The target is a PRC-barrel domain-containing protein from Candidatus Bathyarchaeota archaeon.

Target sequence: MLEKHLGERISVILDPSYGFEGKLTAVTRDPPGIWLSDAKATVLRSTIAQPIPQVVSREERSEIFINLNSVQRIEILHK

Starting nanobody, numbered sequentially along the chain: QVQLQESGGGLVQAGGSLRLSCVASGRFLINYAMVWFRQAPGKERKFVAAIYFDSISYAESVKGRFTISRDNAKNTVHLQMNSLKPEDTAVYYCHSRNFFRDLDYWGKGTQVTVSS

A model of the two together, with the target as the first chain:
């Protein structure tokens, strides 16, 4: 499934406060995971008083490996 | 391109109920915060309710009377409005936001009028 989107940009949500957007460059099976290049990491913050989050940071990552067991949602970014 | 379409507005007597729906087209908004705003004539647009993953928030003026919910399979968010008051009269807007992609979308709004 994901292999059909090699070279495309994807959005990967690890949890409601943490995620990545980047170019899918590899899919692995042991461990099951993905490599992203030219990626941006986004960190959000929420509190009990304000459960809808605010962006704390967006940081560049040249390459990052993400274990698929840590992923809640993936979106293929089509233009 | 994402389009948001509100429905369910109308005229209702005070104490009545309405159920608003907002349907998204173009892509699934499962990762987006979905927010209801309202705007009375001559006033600023004001927050009503929001849902993001498992987190829900309400404006103090609607707590206990309004309930937000979402149906991810149908790409729809609902606002159940009970015990309506004349001060709830406004155009209600659906708003969606993806915090990871810094994208947001607005619907065109649906009129809610509550008569005394």
């Amino acid at each position: 499934m994901l292999e059909k989107h090699l070279g495309e940009r994807i959005s990967v949500i690890l949890d409601p406060s943490y995620g990545f957007e980047g170019k899918l460059t590899a899919v692995t099976r042991d461990p099951p995971g993905i490599w992203l290049s030219d990626a941006k990491a986004t960190v959000l913050r929420s509190t009990i008083a304000q459960p809808i989050p605010q962006v704390v940071s967006r940081e560049e990552r040249s390459e990052i490996f993400i274990n698929l067991n840590s992923v809640q949602r993936i979106e293929i970014l089509h233009k | 391109q994402v389009q948001l379409q509100e429905s369910g507005g109308g005229l209702v007597q005070a104490g009545g109920s309405l159920r608003l729906s907002c349907v998204a087209s173009g892509r699934f908004l499962i990762n987006y915060a979905m927010v209801w705003f309202r705007q009375a004539p001559g006033k600023e647009r004001k927050f009503v309710a929001a849902i993001y993953f498992d987190s829900i928030s309400y404006a103090e003026s609607v707590k206990g009377r309004f309930t937000i919910s979402r149906d991810n399979a149908k790409n729809t968010v609902h606002l159940q409005m009970n015990s309506l008051k004349p001060e709830d009269t406004a155009v209600y807007y659906c708003h969606s936001r993806n915090f990871f992609r810094d994208l947001d979308y607005w619907g065109k709004g649906t009129q809610v009028t509550v008569s005394s």

All structures and binding effects are computed, not measured.

## Step 1: p.Arg27Val + p.Tyr52Leu

In the starting design, the first reference, CDR1 Arg27 forms a salt bridge with target Glu75. CDR2 Tyr52 lies against target Pro16 and Pro53 and hydrogen-bonds to the Pro16 backbone. The pair is strongly disfavored by the calculation and is discarded. No reliable complex emerges, possibly because neither aliphatic replacement can supply the original polar interaction.

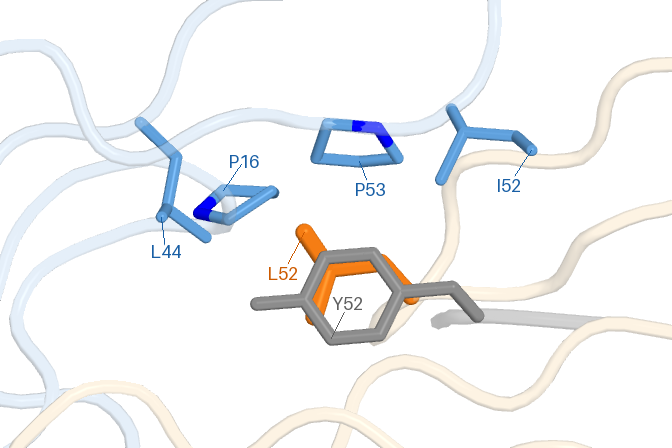
p.Tyr52Leu near target Pro16 and Pro53, with the old side chain gray, the new one orange and target residues blue. Throughout, dashed lines are the polar contacts of just the one model drawn; some don't hold up in repeat predictions, and the text doesn't count them.

## Step 2: p.Phe53Trp + p.Arg101Gln

Binder Phe53 in CDR2 contacts target Pro16 and Arg73, while Arg101 in CDR3 touches target Leu77. The calculation favors this variant, which becomes the reference. Trp53 additionally reaches target Ile13 and Gln72, and Gln101 keeps Leu77 while hydrogen-bonding to target Glu75. Both the broader ring and the new bond may contribute.

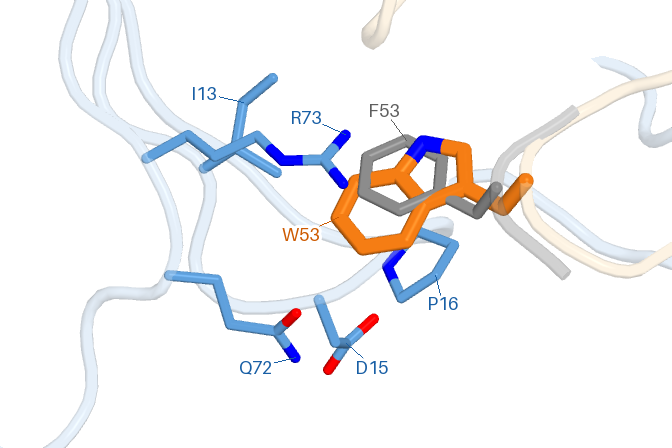
p.Phe53Trp beside target Ile13, Pro16, Gln72 and Arg73.

## Step 3: p.Phe99Tyr + p.Phe100Trp

Both CDR3 phenylalanines make backbone hydrogen bonds to target Arg58. Phe99 meets target Leu44, Pro53 and Val55, and Phe100 covers target Ile13, Ser17 through Gly19, Thr42 and Leu44. The substitutions are favored and carried forward.

Tyr99 gives up Val55 but hydrogen-bonds to the target Pro53 backbone. Trp100 covers most of the same strand surface, without Ser17 or the Arg58 bond, and binder Gln101 loses its bond to Glu75. The new hydroxyl and larger ring plausibly outweigh these losses.

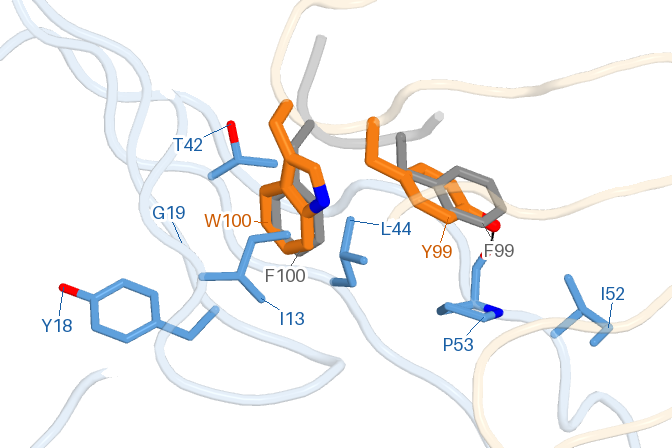
p.Phe99Tyr + p.Phe100Trp with target Ile13, Tyr18, Gly19, Thr42, Leu44 and Pro53.

## Step 4: p.Ile30Phe + p.Ser57Ala + p.Leu103Glu

CDR1 Ile30 touches target Arg73 and bonds to it through the backbone, CDR2 Ser57 meets target Pro51, and CDR3 Leu103 has no persistent partner. Favored by the calculation, this combination becomes the reference.

Phe30 loses Arg73, Ala57 retains Pro51, and Glu103 forms a salt bridge with target Lys79. Binder Gln101 also gains hydrogen bonds to target Ser11 and Glu21. The added polar contacts may explain the improvement.

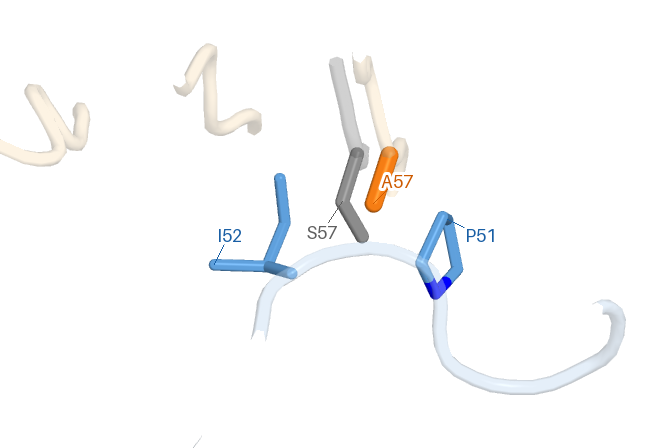
p.Ser57Ala next to target Pro51 and Ile52.

## Step 5: p.Trp53Ile + p.Tyr99Met

Binder Trp53 spans target Ile13, Pro16 and Gln72. Tyr99 contacts target Leu44, Pro53 and Val55, with hydrogen bonds to Pro53 and Arg58. The calculation strongly disfavors the variant, so the reference stands. Ile53 reaches only Pro16, and Met99 loses Val55 and the Pro53 bond, suggesting that hydrophobicity alone cannot replace these rings.

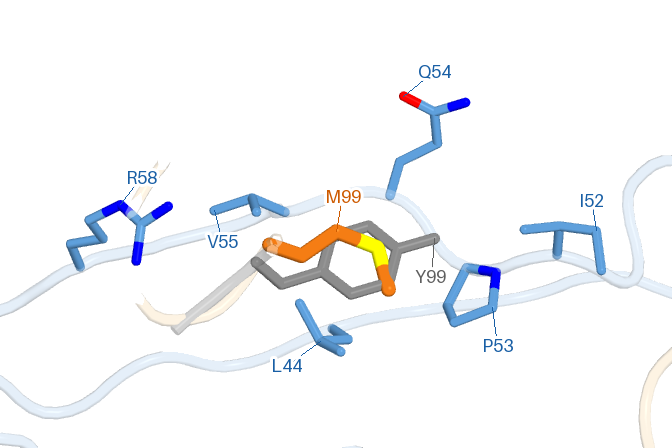
p.Tyr99Met among target Leu44, Pro53, Val55 and Arg58.

## Step 6: p.Leu29Ile + p.Asn31Tyr

In CDR1, Leu29 makes no lasting target contact, whereas Asn31 rests against target Ile13 and Arg73. This pair is favored and enters the reference.

Ile29 remains unengaged, Tyr31 keeps both partners, and binder Trp53 gains target Asp15, although binder Tyr52 and Tyr99 lose target Leu44 and Val55, respectively. A ring may cover the isoleucine and arginine better than a short amide, but its effect is not isolated.

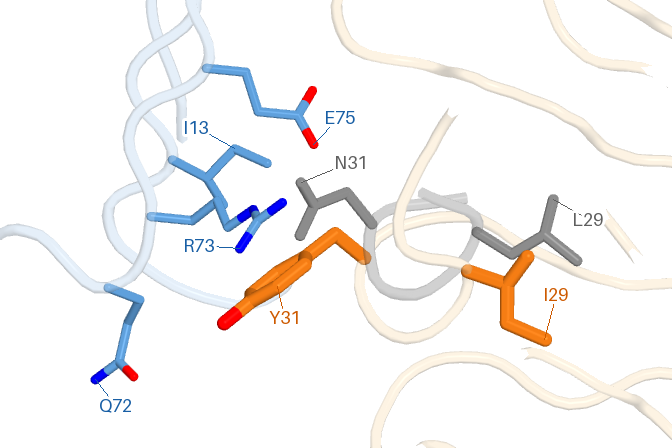
p.Leu29Ile + p.Asn31Tyr with target Ile13, Gln72, Arg73 and Glu75.

## Step 7: p.Tyr31Ala + p.Tyr32Met + p.Tyr99Phe

Binder Tyr31 covers target Ile13 and Arg73, Tyr32 hydrogen-bonds to target Glu75, and Tyr99 bonds to the target Pro53 backbone. The set is disfavored and dropped. Ala31 only grazes Ile13, Met32 disengages, and Phe99 keeps its nonpolar contacts but lacks the Pro53 bond. Reduced coverage and the missing hydroxyls probably share the cost.

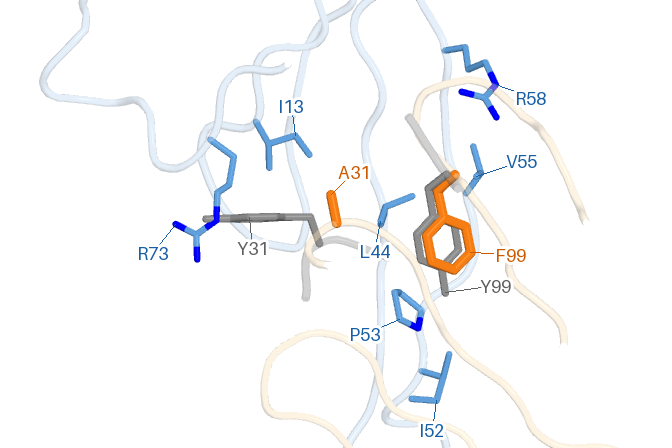
p.Tyr31Ala + p.Tyr99Phe near target Ile13, Leu44, Pro53 and Arg73.

## Step 8: p.Tyr31Phe + p.Tyr52Lys

Binder Tyr31 adjoins target Ile13 and Arg73, and Tyr52 sits against target Pro16 and Pro53. Strongly disfavored by the calculation, the pair is not retained. The binder cannot be placed reliably, so no contacts explain the result. Replacing a ring with flexible, charged lysine is the larger chemical change and the likelier cause.

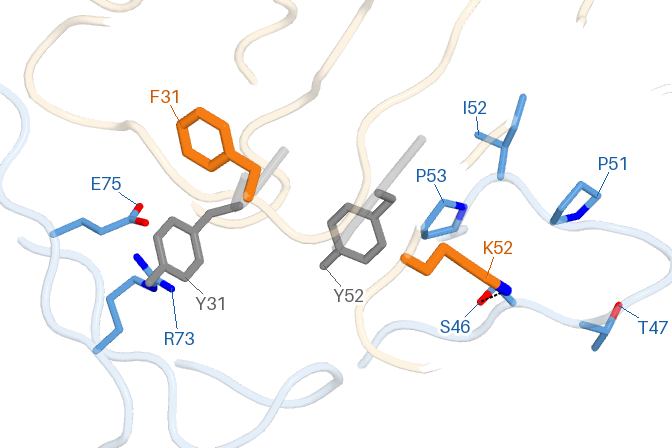
p.Tyr31Phe + p.Tyr52Lys with target Pro51, Ile52, Pro53 and Arg73.

## Step 9: p.Tyr32Ser + p.Ala50Leu + p.Trp53Phe

Binder Tyr32 bonds to target Glu75, CDR2 Ala50 touches target Ile52, and Trp53 contacts target Ile13, Asp15, Pro16 and Gln72. The calculation strongly disfavors these substitutions, and none is kept.

The binder shifts: Ser32 loses contact, Leu50 meets target Pro51 and Pro53, Phe53 retains only Ile13 and Pro16, and the binder's Arg27 salt bridge breaks. Extra bulk at position 50 may displace the binder while the smaller side chains weaken its modelled hold.

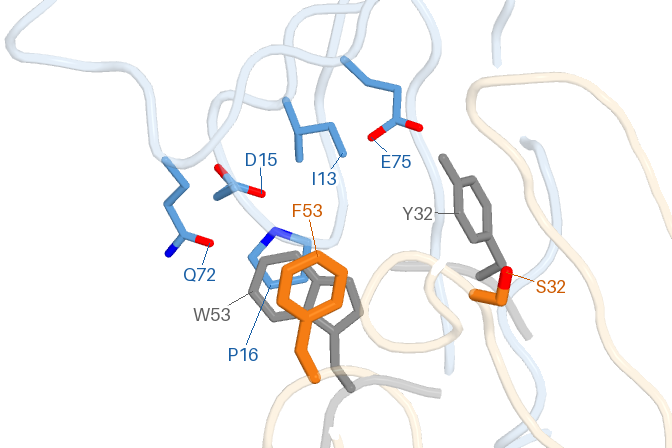
p.Tyr32Ser + p.Trp53Phe beside target Ile13, Asp15, Pro16, Gln72 and Glu75.

## Step 10: p.Tyr31Leu + p.Ser55Thr + p.Tyr99Asn

Binder Tyr31 meets target Ile13 and Arg73, CDR2 Ser55 touches target Pro51, and Tyr99 lies against target Leu44 and Pro53. This variant is strongly disfavored and set aside.

Leu31 keeps its partners and adds target Glu75, while Thr55 leaves Pro51 and merely brushes target Ser46. Asn99 preserves both hydrogen bonds but trades packing against Pro53 for target Val55. Hydrogen bonds alone may not compensate for lost aromatic surface.

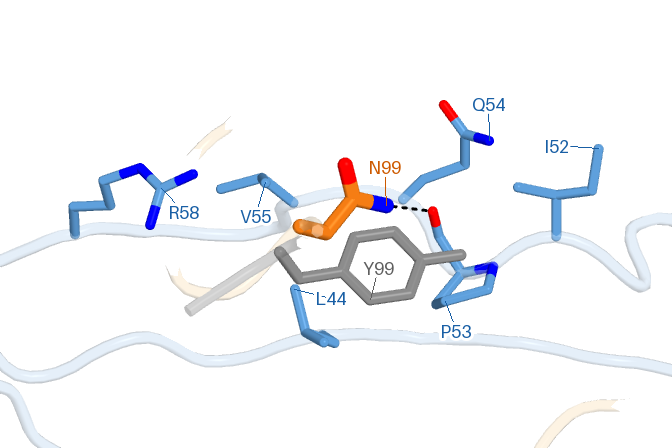
p.Tyr99Asn among target Leu44, Pro53, Val55 and Arg58.

## Step 11: p.Tyr52Trp + p.Tyr99Ile + p.Gln101Tyr

Binder Tyr52 and Tyr99 bond to the backbones of target Pro16 and Pro53, respectively. Gln101 bonds to target Ser11 and Glu21 and touches Leu77. The calculation strongly disfavors the combination, leaving the reference unchanged. No dependable binding geometry results, perhaps because three hydrogen-bonding sites are disturbed together.

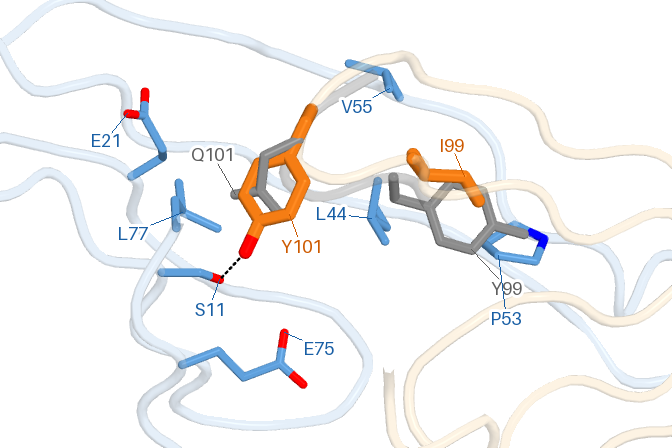
p.Tyr99Ile + p.Gln101Tyr with target Ser11, Glu21, Leu44, Pro53 and Leu77.

## Step 12: p.Tyr31Arg + p.Tyr52Asp

Binder Tyr31 rests on target Ile13 and Arg73, and Tyr52 on target Pro16 and Pro53. Strongly disfavored, the pair is discarded. The complex is too uncertain to assign contacts. Arg31 could repel target Arg73, and short, charged Asp52 seems poorly suited to a proline surface.

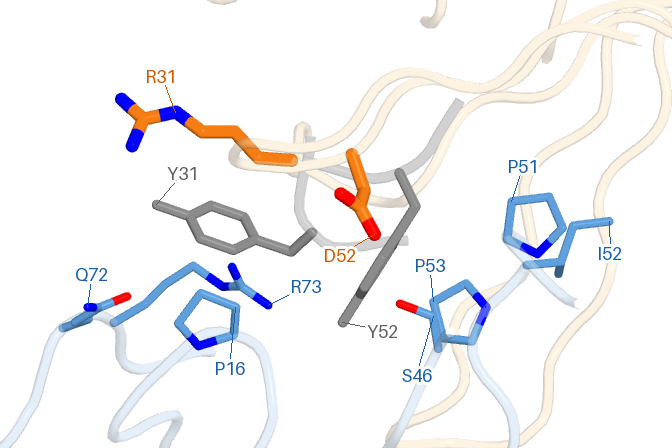
p.Tyr31Arg + p.Tyr52Asp near target Pro16, Pro53 and Arg73.

## Step 13: p.Arg27Thr + p.Trp53Tyr

Binder Arg27 pairs with target Glu75, while Trp53 spans target Ile13, Asp15, Pro16 and Gln72. The calculation disfavors this variant, and the reference holds. Thr27 has no stable partner, and Tyr53 hydrogen-bonds to Gln72 but abandons Ile13 and Asp15. The new bond apparently cannot offset the lost salt bridge and narrower coverage.

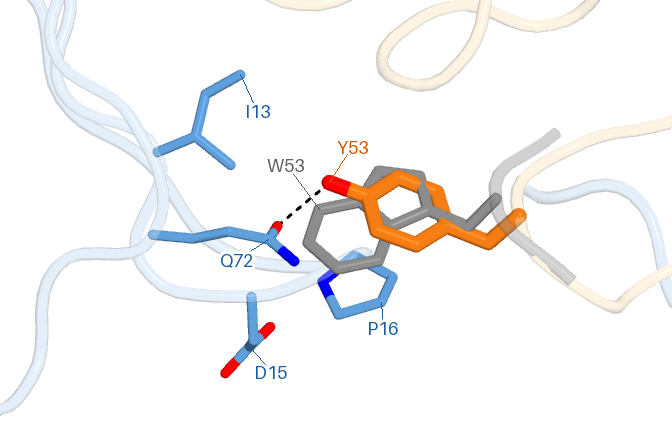
p.Trp53Tyr beside target Ile13, Asp15, Pro16 and Gln72.

## Step 14: p.Tyr52Arg + p.Ala57Thr + p.Tyr99Ser

Binder Tyr52 engages target Pro16 and Pro53, Ala57 touches target Pro51 and Ile52, and Tyr99 engages target Leu44, Pro53 and Arg58. The substitutions are disfavored and not adopted.

Arg52 and Ser99 both preserve the tyrosines' partners and hydrogen bonds, so tyrosine is not essential for those contacts. However, Thr57 loses target Ile52, as does binder Ala50, and binder Ser55 loses Pro51. Looser packing along this target loop may be responsible.

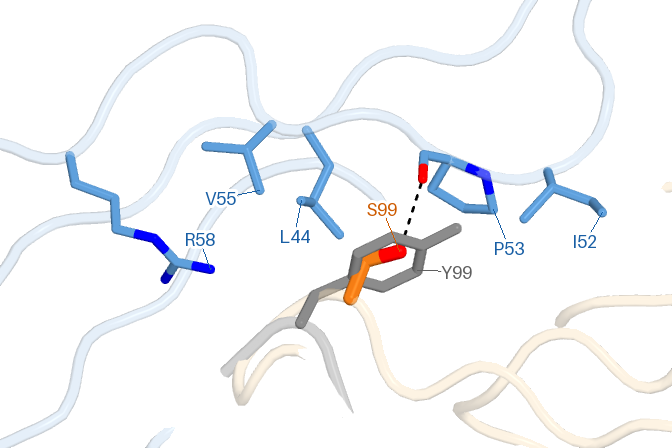
p.Tyr99Ser among target Leu44, Pro53, Val55 and Arg58.

## Step 15: p.Phe28His + p.Tyr31Glu

In CDR1, Phe28 and Tyr31 both contact target Arg73, and Tyr31 also meets target Ile13. The pair is disfavored by the calculation and dropped. His28 disengages, and Glu31 forms a salt bridge with Arg73 but lies near target Glu75, which loses its bond to binder Tyr32. Repulsion and lost packing may outweigh the new ion pair.

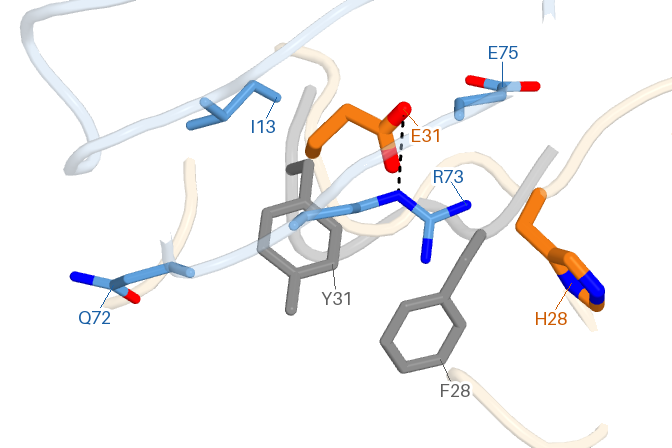
p.Phe28His + p.Tyr31Glu with target Ile13, Gln72, Arg73 and Glu75.

## Step 16: p.Ile56Pro + p.Arg97Asp

CDR2 Ile56 lightly touches target Pro51 and Ile52, and CDR3 Arg97 sits near the like-charged target Arg58. The calculation disfavors the variant, so neither substitution is kept.

Pro56 only skims Pro51, and Asp97 removes the like-charge pairing without forming a salt bridge. Binder Arg27 and Ser55 also lose their partners. Proline may distort CDR2, though the contacts do not settle the cause.

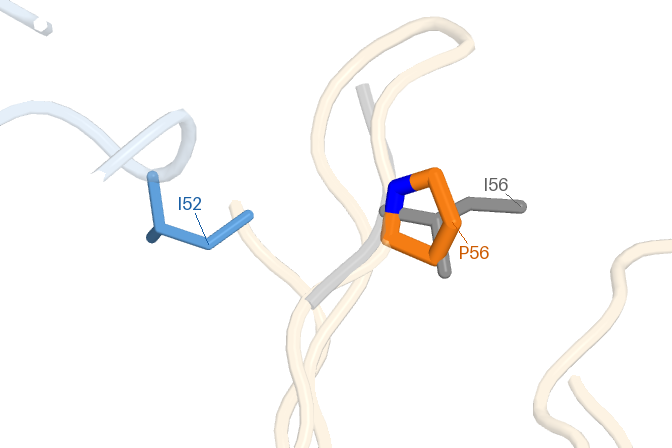
p.Ile56Pro next to target Ile52.

## Step 17: p.Tyr32Asn + p.Trp100Leu

Binder Tyr32 bonds to target Glu75, and Trp100 covers target Ile13, Pro16, Tyr18, Gly19, Thr42 and Leu44. This pair is strongly disfavored and discarded. Asn32 makes no lasting contact, Leu100 retains only Gly19 and Thr42, and binder Gln101 loses its bond to target Glu21. Both replacements are probably too small for their sites.

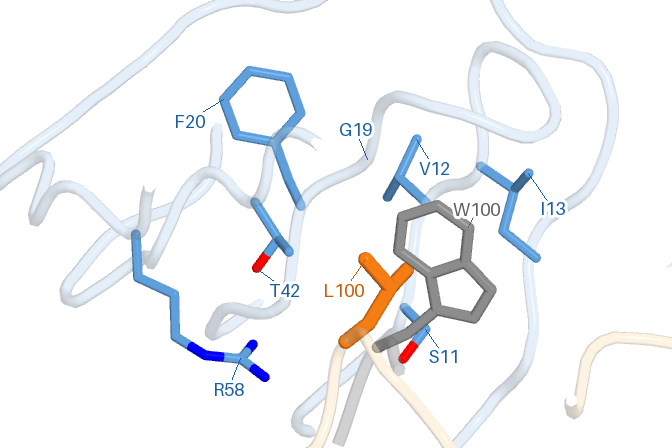
p.Trp100Leu with target Ile13, Gly19 and Thr42.

## Design preferences

The best design is the reference from step 6, combining the substitutions of steps 2, 3, 4 and 6. It is strongly favored over the start, and its interface is predicted with confidence.

Final sequence: QVQLQESGGGLVQAGGSLRLSCVASGRFIFYYAMVWFRQAPGKERKFVAAIYWDSIAYAESVKGRFTISRDNAKNTVHLQMNSLKPEDTAVYYCHSRNYWQDEDYWGKGTQVTVSS

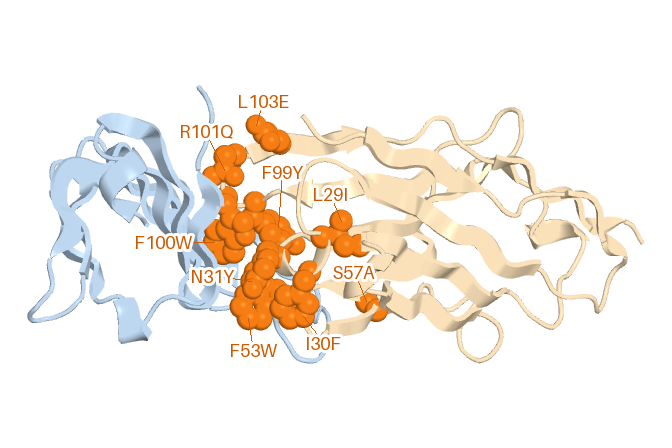
The final complex, with the target pale blue, the binder pale orange and side chains that differ from the start as orange spheres.

Because every step combines substitutions, preferences at single positions remain inferences. The predictions favor large aromatics at the core of the interface: binder Trp100 over the target strands around Gly19 and Leu44, Trp53 across target Ile13 and Pro16, and Tyr31, with Phe28, against target Arg73. Binder Tyr52 and Tyr99 combine ring packing with hydrogen bonds to the target backbone at Pro16 and Pro53.

Around this core, the predictions favor small residues at binder positions 50, 55 and 57, facing target Pro51 and Ile52. Polar partners complete the interface: binder Arg27 and Tyr32 for target Glu75, Gln101 for target Ser11 and Glu21, and Asp102 for target Arg58. The salt bridge from binder Glu103 does not persist in the final model.

The predictions argue against shrinking the core aromatics, replacing binder Tyr52, enlarging the residues facing the target Pro51 loop, or placing a charge at binder position 31, close to the oppositely charged target Arg73 and Glu75.